# A Cupin Surface and Its Helical Minibinder

## The site and the starting design

One residue stands out at this site: a tryptophan on a strand of the target, the only tryptophan the binder meets there. Around it lie two phenylalanines, a few aliphatic side chains and a scatter of charges of both signs. The target is a Cupin 2 conserved barrel domain protein from Bacteria, a member of a family named for its barrel-shaped fold. The binder is a minibinder of 73 residues, largely helical.

Target sequence: MEVKVIKTFKEAKQIWLGLEQEGHRRKVFRAVDEEQIGAKNMVAGVTIFEPGERCAAHSHPGSEEIDFVISGGCLAIDVTNNKQIRMEKNDFMWIPDGVEHIHYNDTEEPLVLLWCYAPPGQLPTK

Starting design: RRLGRTLTPEEARELFRRYYERYRPYGREYFINLLMVRFARLAGDDADFSDPNSPAYQALYAQLQALAEEAFQ

This is the structural model for those sequences.
């Protein structure tokens, strides 16, 4: 097994999420996983949210998550603890196991969000 | 608000021009994919455009690639 570089926007698996839910449309570039490169313990990628778009409240039971804002910004909502936290460019967020959360692009710019969780699991579809 | 169709070449060029200076530092493919996401929102719920393998999607992607090859030289 060797070091691998994934050219995210050319090579990552592209997945549209939220197509059937108004306001939840976003494009996922799933770059690091078992299928693409043989990663066993984590999944990572980048998601683009247009202004006004969000994901449904979700958690990753059994996994921790980190997020990082590459560009744009969003309102991060900790649903489990009823808190709202502003994320700006270059901010990290850590999401403990089992905490329900939402990323909501309430800005006028596209949000480009790096995410990684371990162990691997399913993407939030809503 | 939603077009229910793909963009004309002129419309694609205008969208490209509108955002190029802001996002060009992030690189070609980053920028093209921001525009593809924006365009999918403008096209609405057209299933053909949401499918990256559809002719409509591929046509717009090719238009944006051609504009980017000129701009990012």
């Amino acid at each position: 097994m060797e070091v691998k570089v994934i050219k995210t926007f050319k090579e990552a698996k592209q997945i549209w999420l939220g197509l059937e839910q108004e306001g939840h449309r976003r494009k996922v570039f799933r770059a690091v996983d078992e299928e693409q490169i043989g990663a066993k313990n984590m999944v990572a990628g980048v998601t683009i949210f247009e202004p006004g778009e969000r994901c449904a409240a979700h958690s990753h039971p059994g996994s921790e998550e980190i997020d990082f804002v590459i560009s744009g910004g969003c309102l991060a909502i900790d649903v489990t603890n009823n808190k709202q936290i502003r994320m700006e460019k270059n901010d990290f967020m850590w999401i403990p196991d089992g905490v329900e959360h939402i990323h909501y692009n309430d800005t006028e710019e596209p949000l480009v969000l790096l995410w990684c969780y371990a162990p691997p699991g399913q993407l939030p579809t809503k | 608000r939603r077009l229910g169709r793909t963009l004309t070449p002129e419309e694609a060029r205008e969208l490209f021009r509108r955002y190029y200076e802001r996002y060009r530092p992030y690189g070609r493919e980053y920028f093209i994919n921001l525009l593809m996401v924006r365009f999918a929102r403008l096209a609405g719920d057209d299933a053909d455009f949401s499918d990256p393998n559809s002719p409509a999607y591929q046509a717009l992607y090719a238009q944006l690639q051609a504009l980017a090859e000129e701009a990012f030289q």

Structures and outcomes alike are computed, not measured: each variant is judged from a modelled complex and the quality of its interface, and whether any design really binds is unknown.

The tryptophan is Trp16. In the starting model, the binder's helix 2 supplies most of the contacts. Its Tyr30 reaches the target's Phe9, Ile70 and Val112, its Val37 and Ala40 lie against Trp16, and its Arg38 and Arg41 meet Glu50. Helix 1 adds Arg22, Tyr23 and Tyr26 near the target's Glu109, Pro110 and Ser71. Each trial below is compared with the reference, meaning the best design so far.

## Helices 1 and 2 with the loop at Trp16

The first trial combines Y23N + N33M + S50K. Upon these mutations, the complex with the target is predicted to form less readily. In the reference, Tyr23 rests on the target's Pro110, Asn33 sits between Phe9 and Phe29, and the backbone of Ser50 hydrogen-bonds to Trp16. The variant's pose is too uncertain to show what replaces these contacts. Losing the aromatic ring at Pro110 may contribute, but the three mutations cannot be separated. The starting design remains the reference.

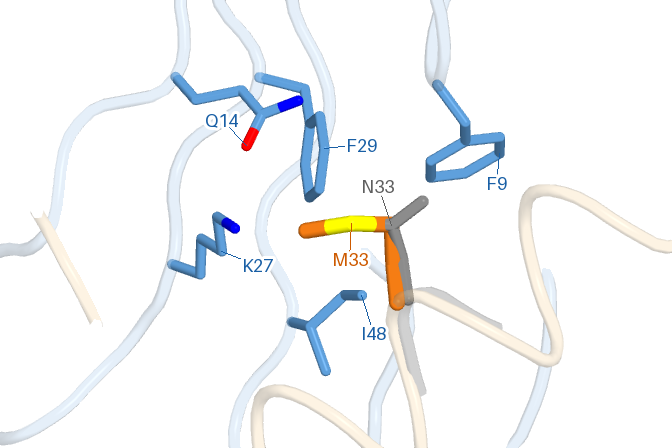
Close-up of N33M near the target's Phe9, Phe29 and Lys27, with the old side chain in gray, the new one in orange and the target's residues in blue. These views use one predicted model apiece and draw its polar contacts as dashes; the description keeps to bonds found in a majority of the models.

The second trial pairs Y30H + A40M. Against the target, this form is predicted to perform worse than the reference. Tyr30 touches Phe9, Ile70 and Val112 and hydrogen-bonds to Ser71; Ala40 lies against Trp16, while its backbone hydrogen-bonds to Arg25. No reliable pose shows the new contacts. Histidine is smaller and more polar than tyrosine, which perhaps suits the greasy surroundings less well, though A40M may share the blame. The reference is unchanged.

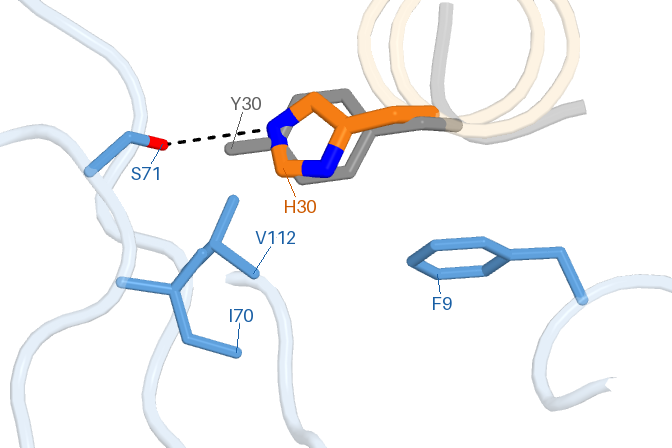
Close-up of Y30H beside the target's Phe9, Ile70, Ser71 and Val112.

The third trial joins R22W + Y30F + Y57N. Introduced into the binder, the set gives a predicted affinity that is compromised. Before the change, Arg22 forms a salt bridge with the target's Glu109, Tyr30 makes the contacts just described, and Tyr57 on helix 3 hydrogen-bonds to Lys27. The variant's own pose is again unreliable. Tryptophan carries no charge to pair with Glu109, a likely but unproven cost among three simultaneous changes. The reference stays in place.

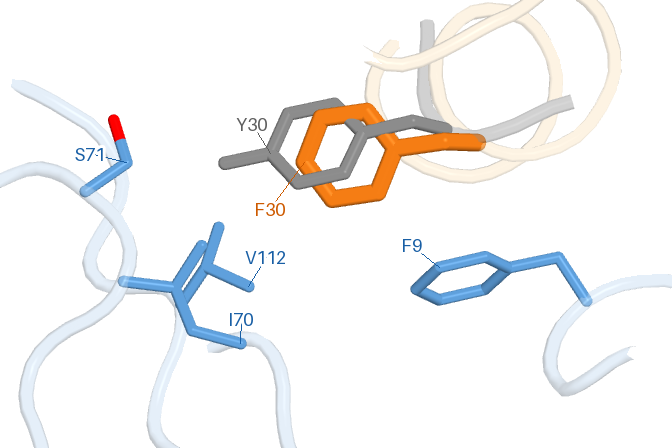
Close-up of Y30F beside the target's Phe9, Ile70, Ser71 and Val112.

## Helix 2 from Lys10 to Trp16

The next trial brings together N33Q + A40H + F72Y. The variant's engagement with the target likely intensifies. Gln33 keeps the contacts with Phe9 and Phe29, and its side chain adds a hydrogen bond to the backbone of Phe9. His40 still lies against Trp16 but gives up the backbone bond to Arg25. Residue 72, on helix 3, has no steady target contact before or after. The longer amide at position 33 plausibly helps, although the trial does not isolate it. This variant becomes the reference.

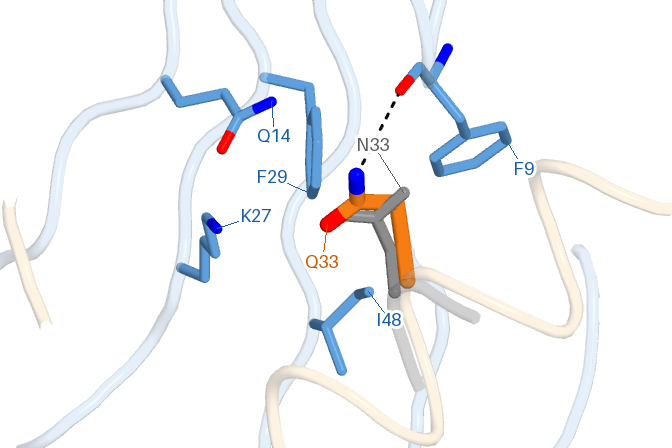
Close-up of N33Q near the target's Phe9, Phe29 and Lys27.

From that design, a trial applies E29L + L34M + R38F. According to the structural model, the set decreases binding to the target, and by a large margin. Glu29 had rested against Lys10, Leu34 against Ile48, Pro110 and Val112, and Arg38 had paired its charge with Glu50. The new pose is not trustworthy enough to read. Two charged residues facing opposite charges are lost at once, which probably hurts; the share due to L34M is unknown. The reference is kept.

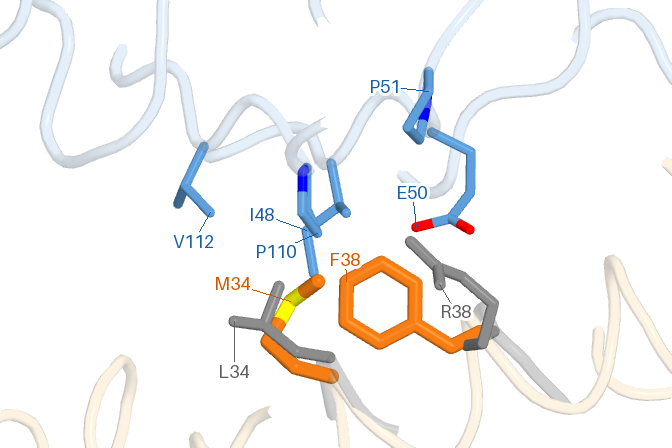
Close-up of L34M and R38F near the target's Ile48, Glu50, Pro110 and Val112.

The following trial makes one mutation, S50A, in the loop after helix 2. Upon S50A, the complex is predicted to form less readily. Yet the contacts seem to improve: Ser50 makes only slight contact with Trp16 and Leu19, whereas Ala50 sits against Trp16 and hydrogen-bonds to it through its backbone. Tyr23 and Tyr57 also gain contacts, while Tyr26 loses Ile70. The contacts do not explain the result. Serine is retained.

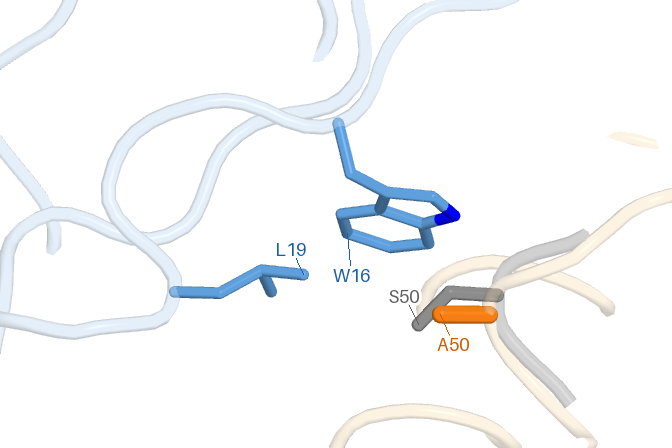
Close-up of S50A beside the target's Trp16 and Leu19.

Position 33 then returns alone, as Q33I. Against the target, the Q33I form is predicted to perform far worse than the reference. Gln33 had combined contact with Phe9 and Phe29 with a hydrogen bond to the backbone of Phe9. Isoleucine's side chain cannot form that bond, which may be why it fails here, though its pose is unreliable. Glutamine stays.

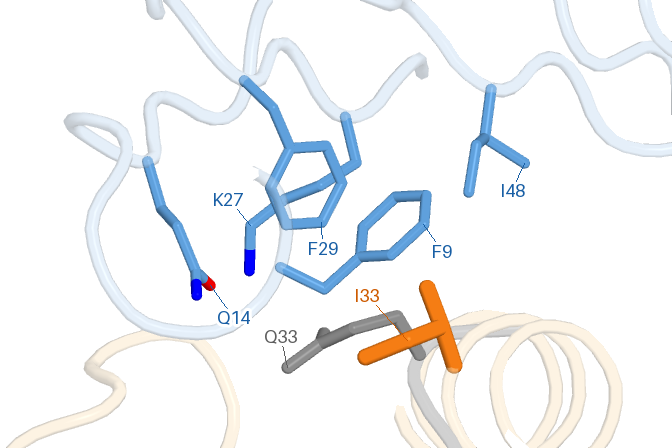
Close-up of Q33I near the target's Phe9, Phe29 and Lys27.

## Positions outside the contact surface

A trial on helix 2 tests F31L. Introduced into the binder, F31L gives a predicted affinity that is improved. Neither the phenylalanine nor the leucine has a steady contact with the target, so the contacts offer no reason. The effect may come through the binder itself. F31L is carried forward.

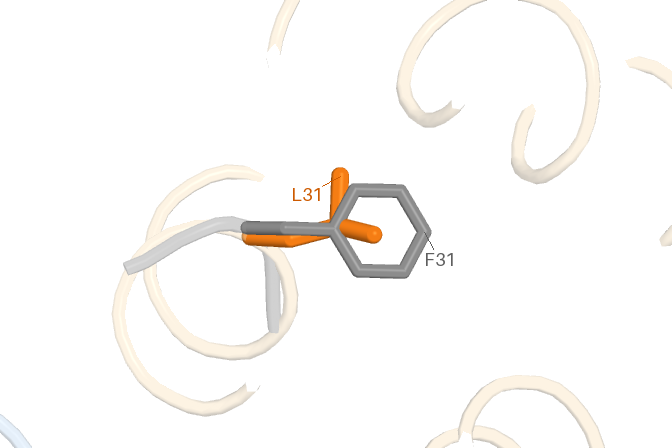
Close-up of F31L, where no target residue is close enough to be drawn.

The next trial, L3P, lies in the loop before helix 1. The L3P variant's engagement with the target likely intensifies. Residue 3 has no steady target contact in either form, and elsewhere Tyr23 loses a hydrogen bond to Glu109 and Arg41 loses contact with Pro51. The gain is therefore not visible in the contacts; proline's rigidity could steady the loop. The variant becomes the reference.

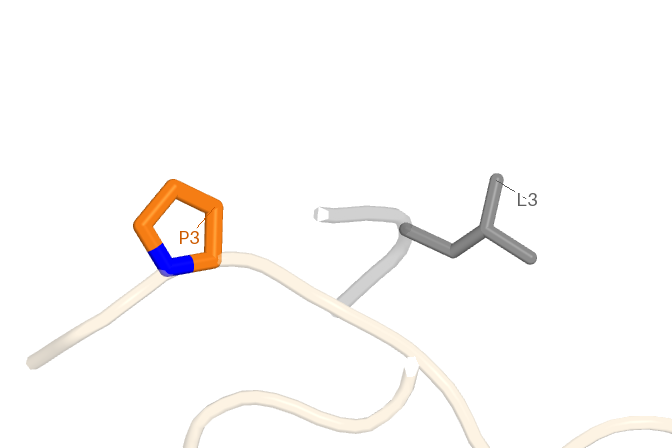
Close-up of L3P, where no target residue is close enough to be drawn.

## Around Phe9, Trp16 and Arg25

Y30F is now tried by itself. According to the structural model, it decreases binding to the target markedly. Phe30 still touches Phe9 and Val112, but contact with Ile70 and the hydrogen bond to Ser71 disappear, as do the contacts of the binder's Arg2 with Arg25. The two side chains differ only by a hydroxyl group, so its lost polar contact is the likeliest cause. Tyrosine is kept.

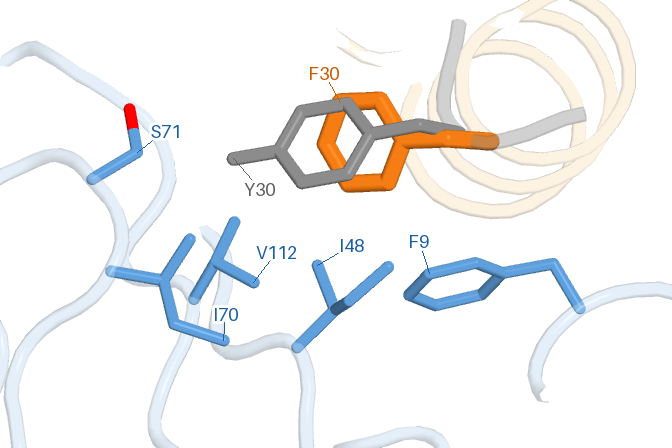
Close-up of Y30F beside the target's Phe9, Ile70, Ser71 and Val112.

The next trial combines H40E + F49Y. Upon these mutations, the complex is predicted to form more readily. Glu40 keeps His40's contact with Trp16 and adds a salt bridge with Arg25. Residue 49, in the loop, goes from a marginal touch on Trp16 to no steady contact. The new charge pair probably helps, but F49Y is not tested apart from it. Both mutations enter the reference.

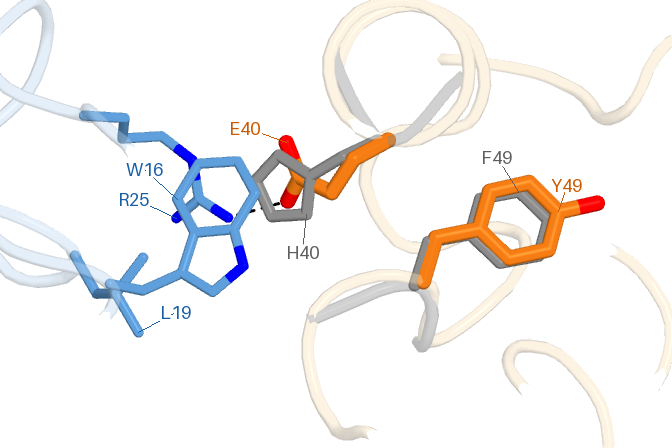
Close-up of H40E and F49Y near the target's Trp16, Leu19 and Arg25.

A triple mutation follows: E29N + Y30K + V37L. Against the target, this form is predicted to perform far worse than the reference. Glu29 had touched Phe9 and Lys10, Tyr30 had held its usual place, and Val37 had filled the space among Trp16, Lys27, Ile48 and Glu50. The variant has no dependable pose. Lysine puts a charge where an aromatic ring met Phe9, Ile70 and Val112, a probable penalty, but the individual effects remain mixed. The reference stands.

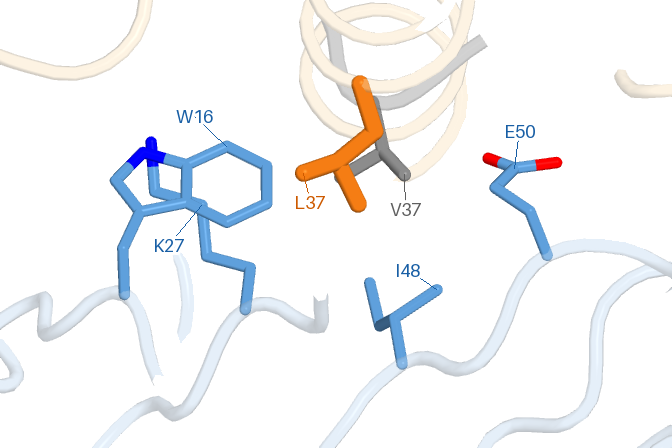
Close-up of V37L among the target's Trp16, Lys27, Ile48 and Glu50.

The acid at position 40 is then shortened with E40D. Introduced into the binder, E40D gives a predicted affinity that is conserved. Asp40 still lies against Trp16 and keeps the salt bridge with Arg25. The shared negative charge plausibly accounts for the near tie. With no clear advantage, aspartate is not carried forward.

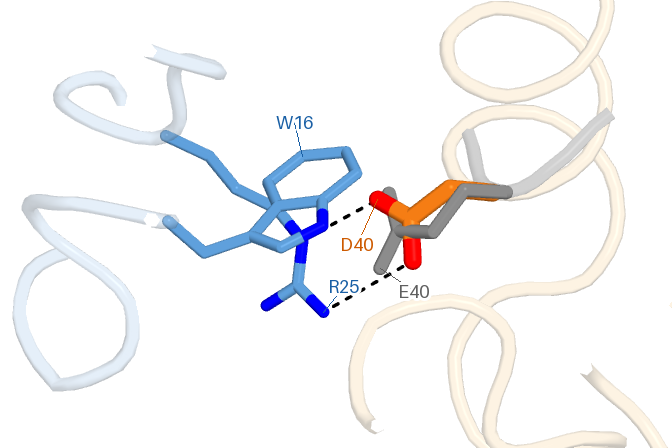
Close-up of E40D beside the target's Trp16 and Arg25.

## The charged edge at Glu50 and Lys10

R41Y comes next, near the end of helix 2. The variant's engagement with the target likely fades. Arg41 touches Glu50 and hydrogen-bonds to the backbone of Pro51; Tyr41 instead contacts Arg25, Glu50 and Glu53, with a hydrogen bond to Glu53. Meanwhile Glu40 loses its salt bridge with Arg25. Tyrosine brings new contacts but no positive charge beside the two glutamates, which may explain the decline. Arginine is retained.

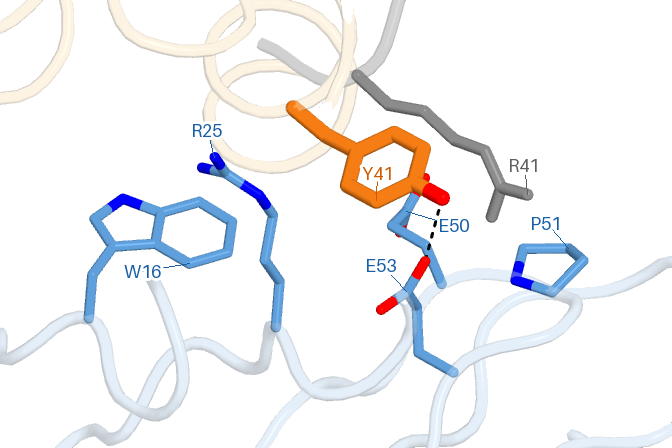
Close-up of R41Y near the target's Arg25, Glu50, Pro51 and Glu53.

At the other end of the helix, the mutation is E29R. According to the structural model, E29R decreases binding to the target by a large margin. Glu29 touches Phe9 and Lys10, whereas Arg29 places a second positive charge near Lys10. Repulsion between like charges is the probable reason. Gln33 also loses its bond to the backbone of Phe9. Glutamate remains in the reference.

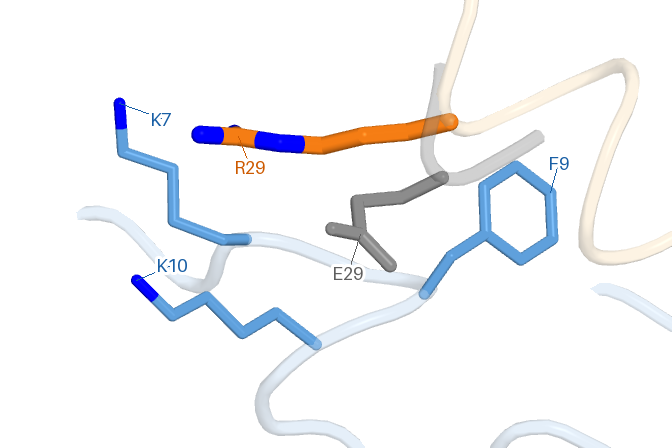
Close-up of E29R near the target's Lys7, Phe9 and Lys10.

The last trial is R38V. Upon R38V, the complex is predicted to form far less readily. Arg38 has a salt bridge with Glu50, while Val38 scarcely reaches it. Arg41 takes up a salt bridge with Glu50 but drops its bond to the backbone of Pro51, and Gln33 loses a hydrogen bond to Lys27. An uncharged valine cannot replace the lost pairing, which is likely the main cost. The reference is unchanged.

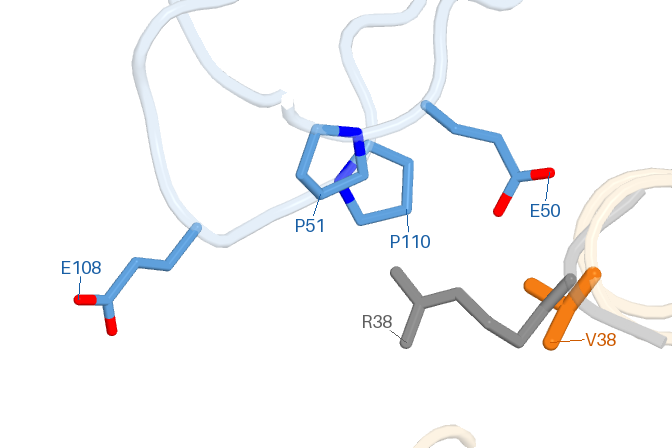
Close-up of R38V near the target's Glu50, Pro51, Glu108 and Pro110.

## The final design

The best design overall is therefore the one reached with H40E + F49Y. It differs from the start by L3P, F31L, N33Q, A40E, F49Y and F72Y, and it is predicted to bind far better than the starting design, with a confidently modelled interface.

Final design: RRPGRTLTPEEARELFRRYYERYRPYGREYLIQLLMVRFERLAGDDADYSDPNSPAYQALYAQLQALAEEAYQ

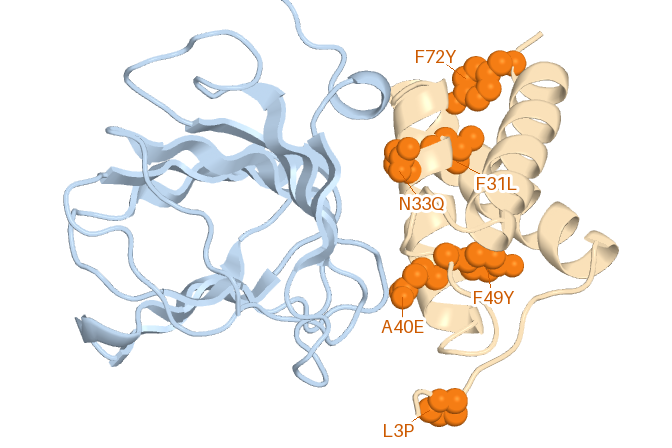
The whole final complex, with the target in pale blue, the binder in pale orange and the side chains that differ from the start as orange spheres.

## What this target wants from a binder

The predictions favor a helix that matches the target's alternation of greasy and charged patches. At position 30, they favor tyrosine, which combines an aromatic ring for Phe9, Ile70 and Val112 with a hydroxyl for Ser71; phenylalanine alone is much worse, and histidine and lysine appear only in losing combinations. At position 33, they favor glutamine over the greasy isoleucine, while its advantage over asparagine rests on a combined trial.

Charge should complement the target. Glutamate at 29 suits Lys10, and arginine there is strongly disfavored. Arginine at 38 and 41 suits the surroundings of Glu50, with the loss at 38 the larger one. At position 40, an acid beside Trp16 and Arg25 looks favorable, and glutamate and aspartate serve about equally.

Leu34 and Val37 provide greasy contact around Ile48, but their replacements were tried only in company, so their exact needs remain open. The same holds for Arg22 facing Glu109, and for Tyr23 and Tyr57. Serine at 50 is favored over alanine for reasons the contacts do not show. Finally, L3P and F31L suggest that positions without target contact deserve attention too. What to avoid is clearest where single mutations speak: like charges near Lys10, uncharged residues in place of the arginines near Glu50, and the loss of polar groups at positions 30 and 33.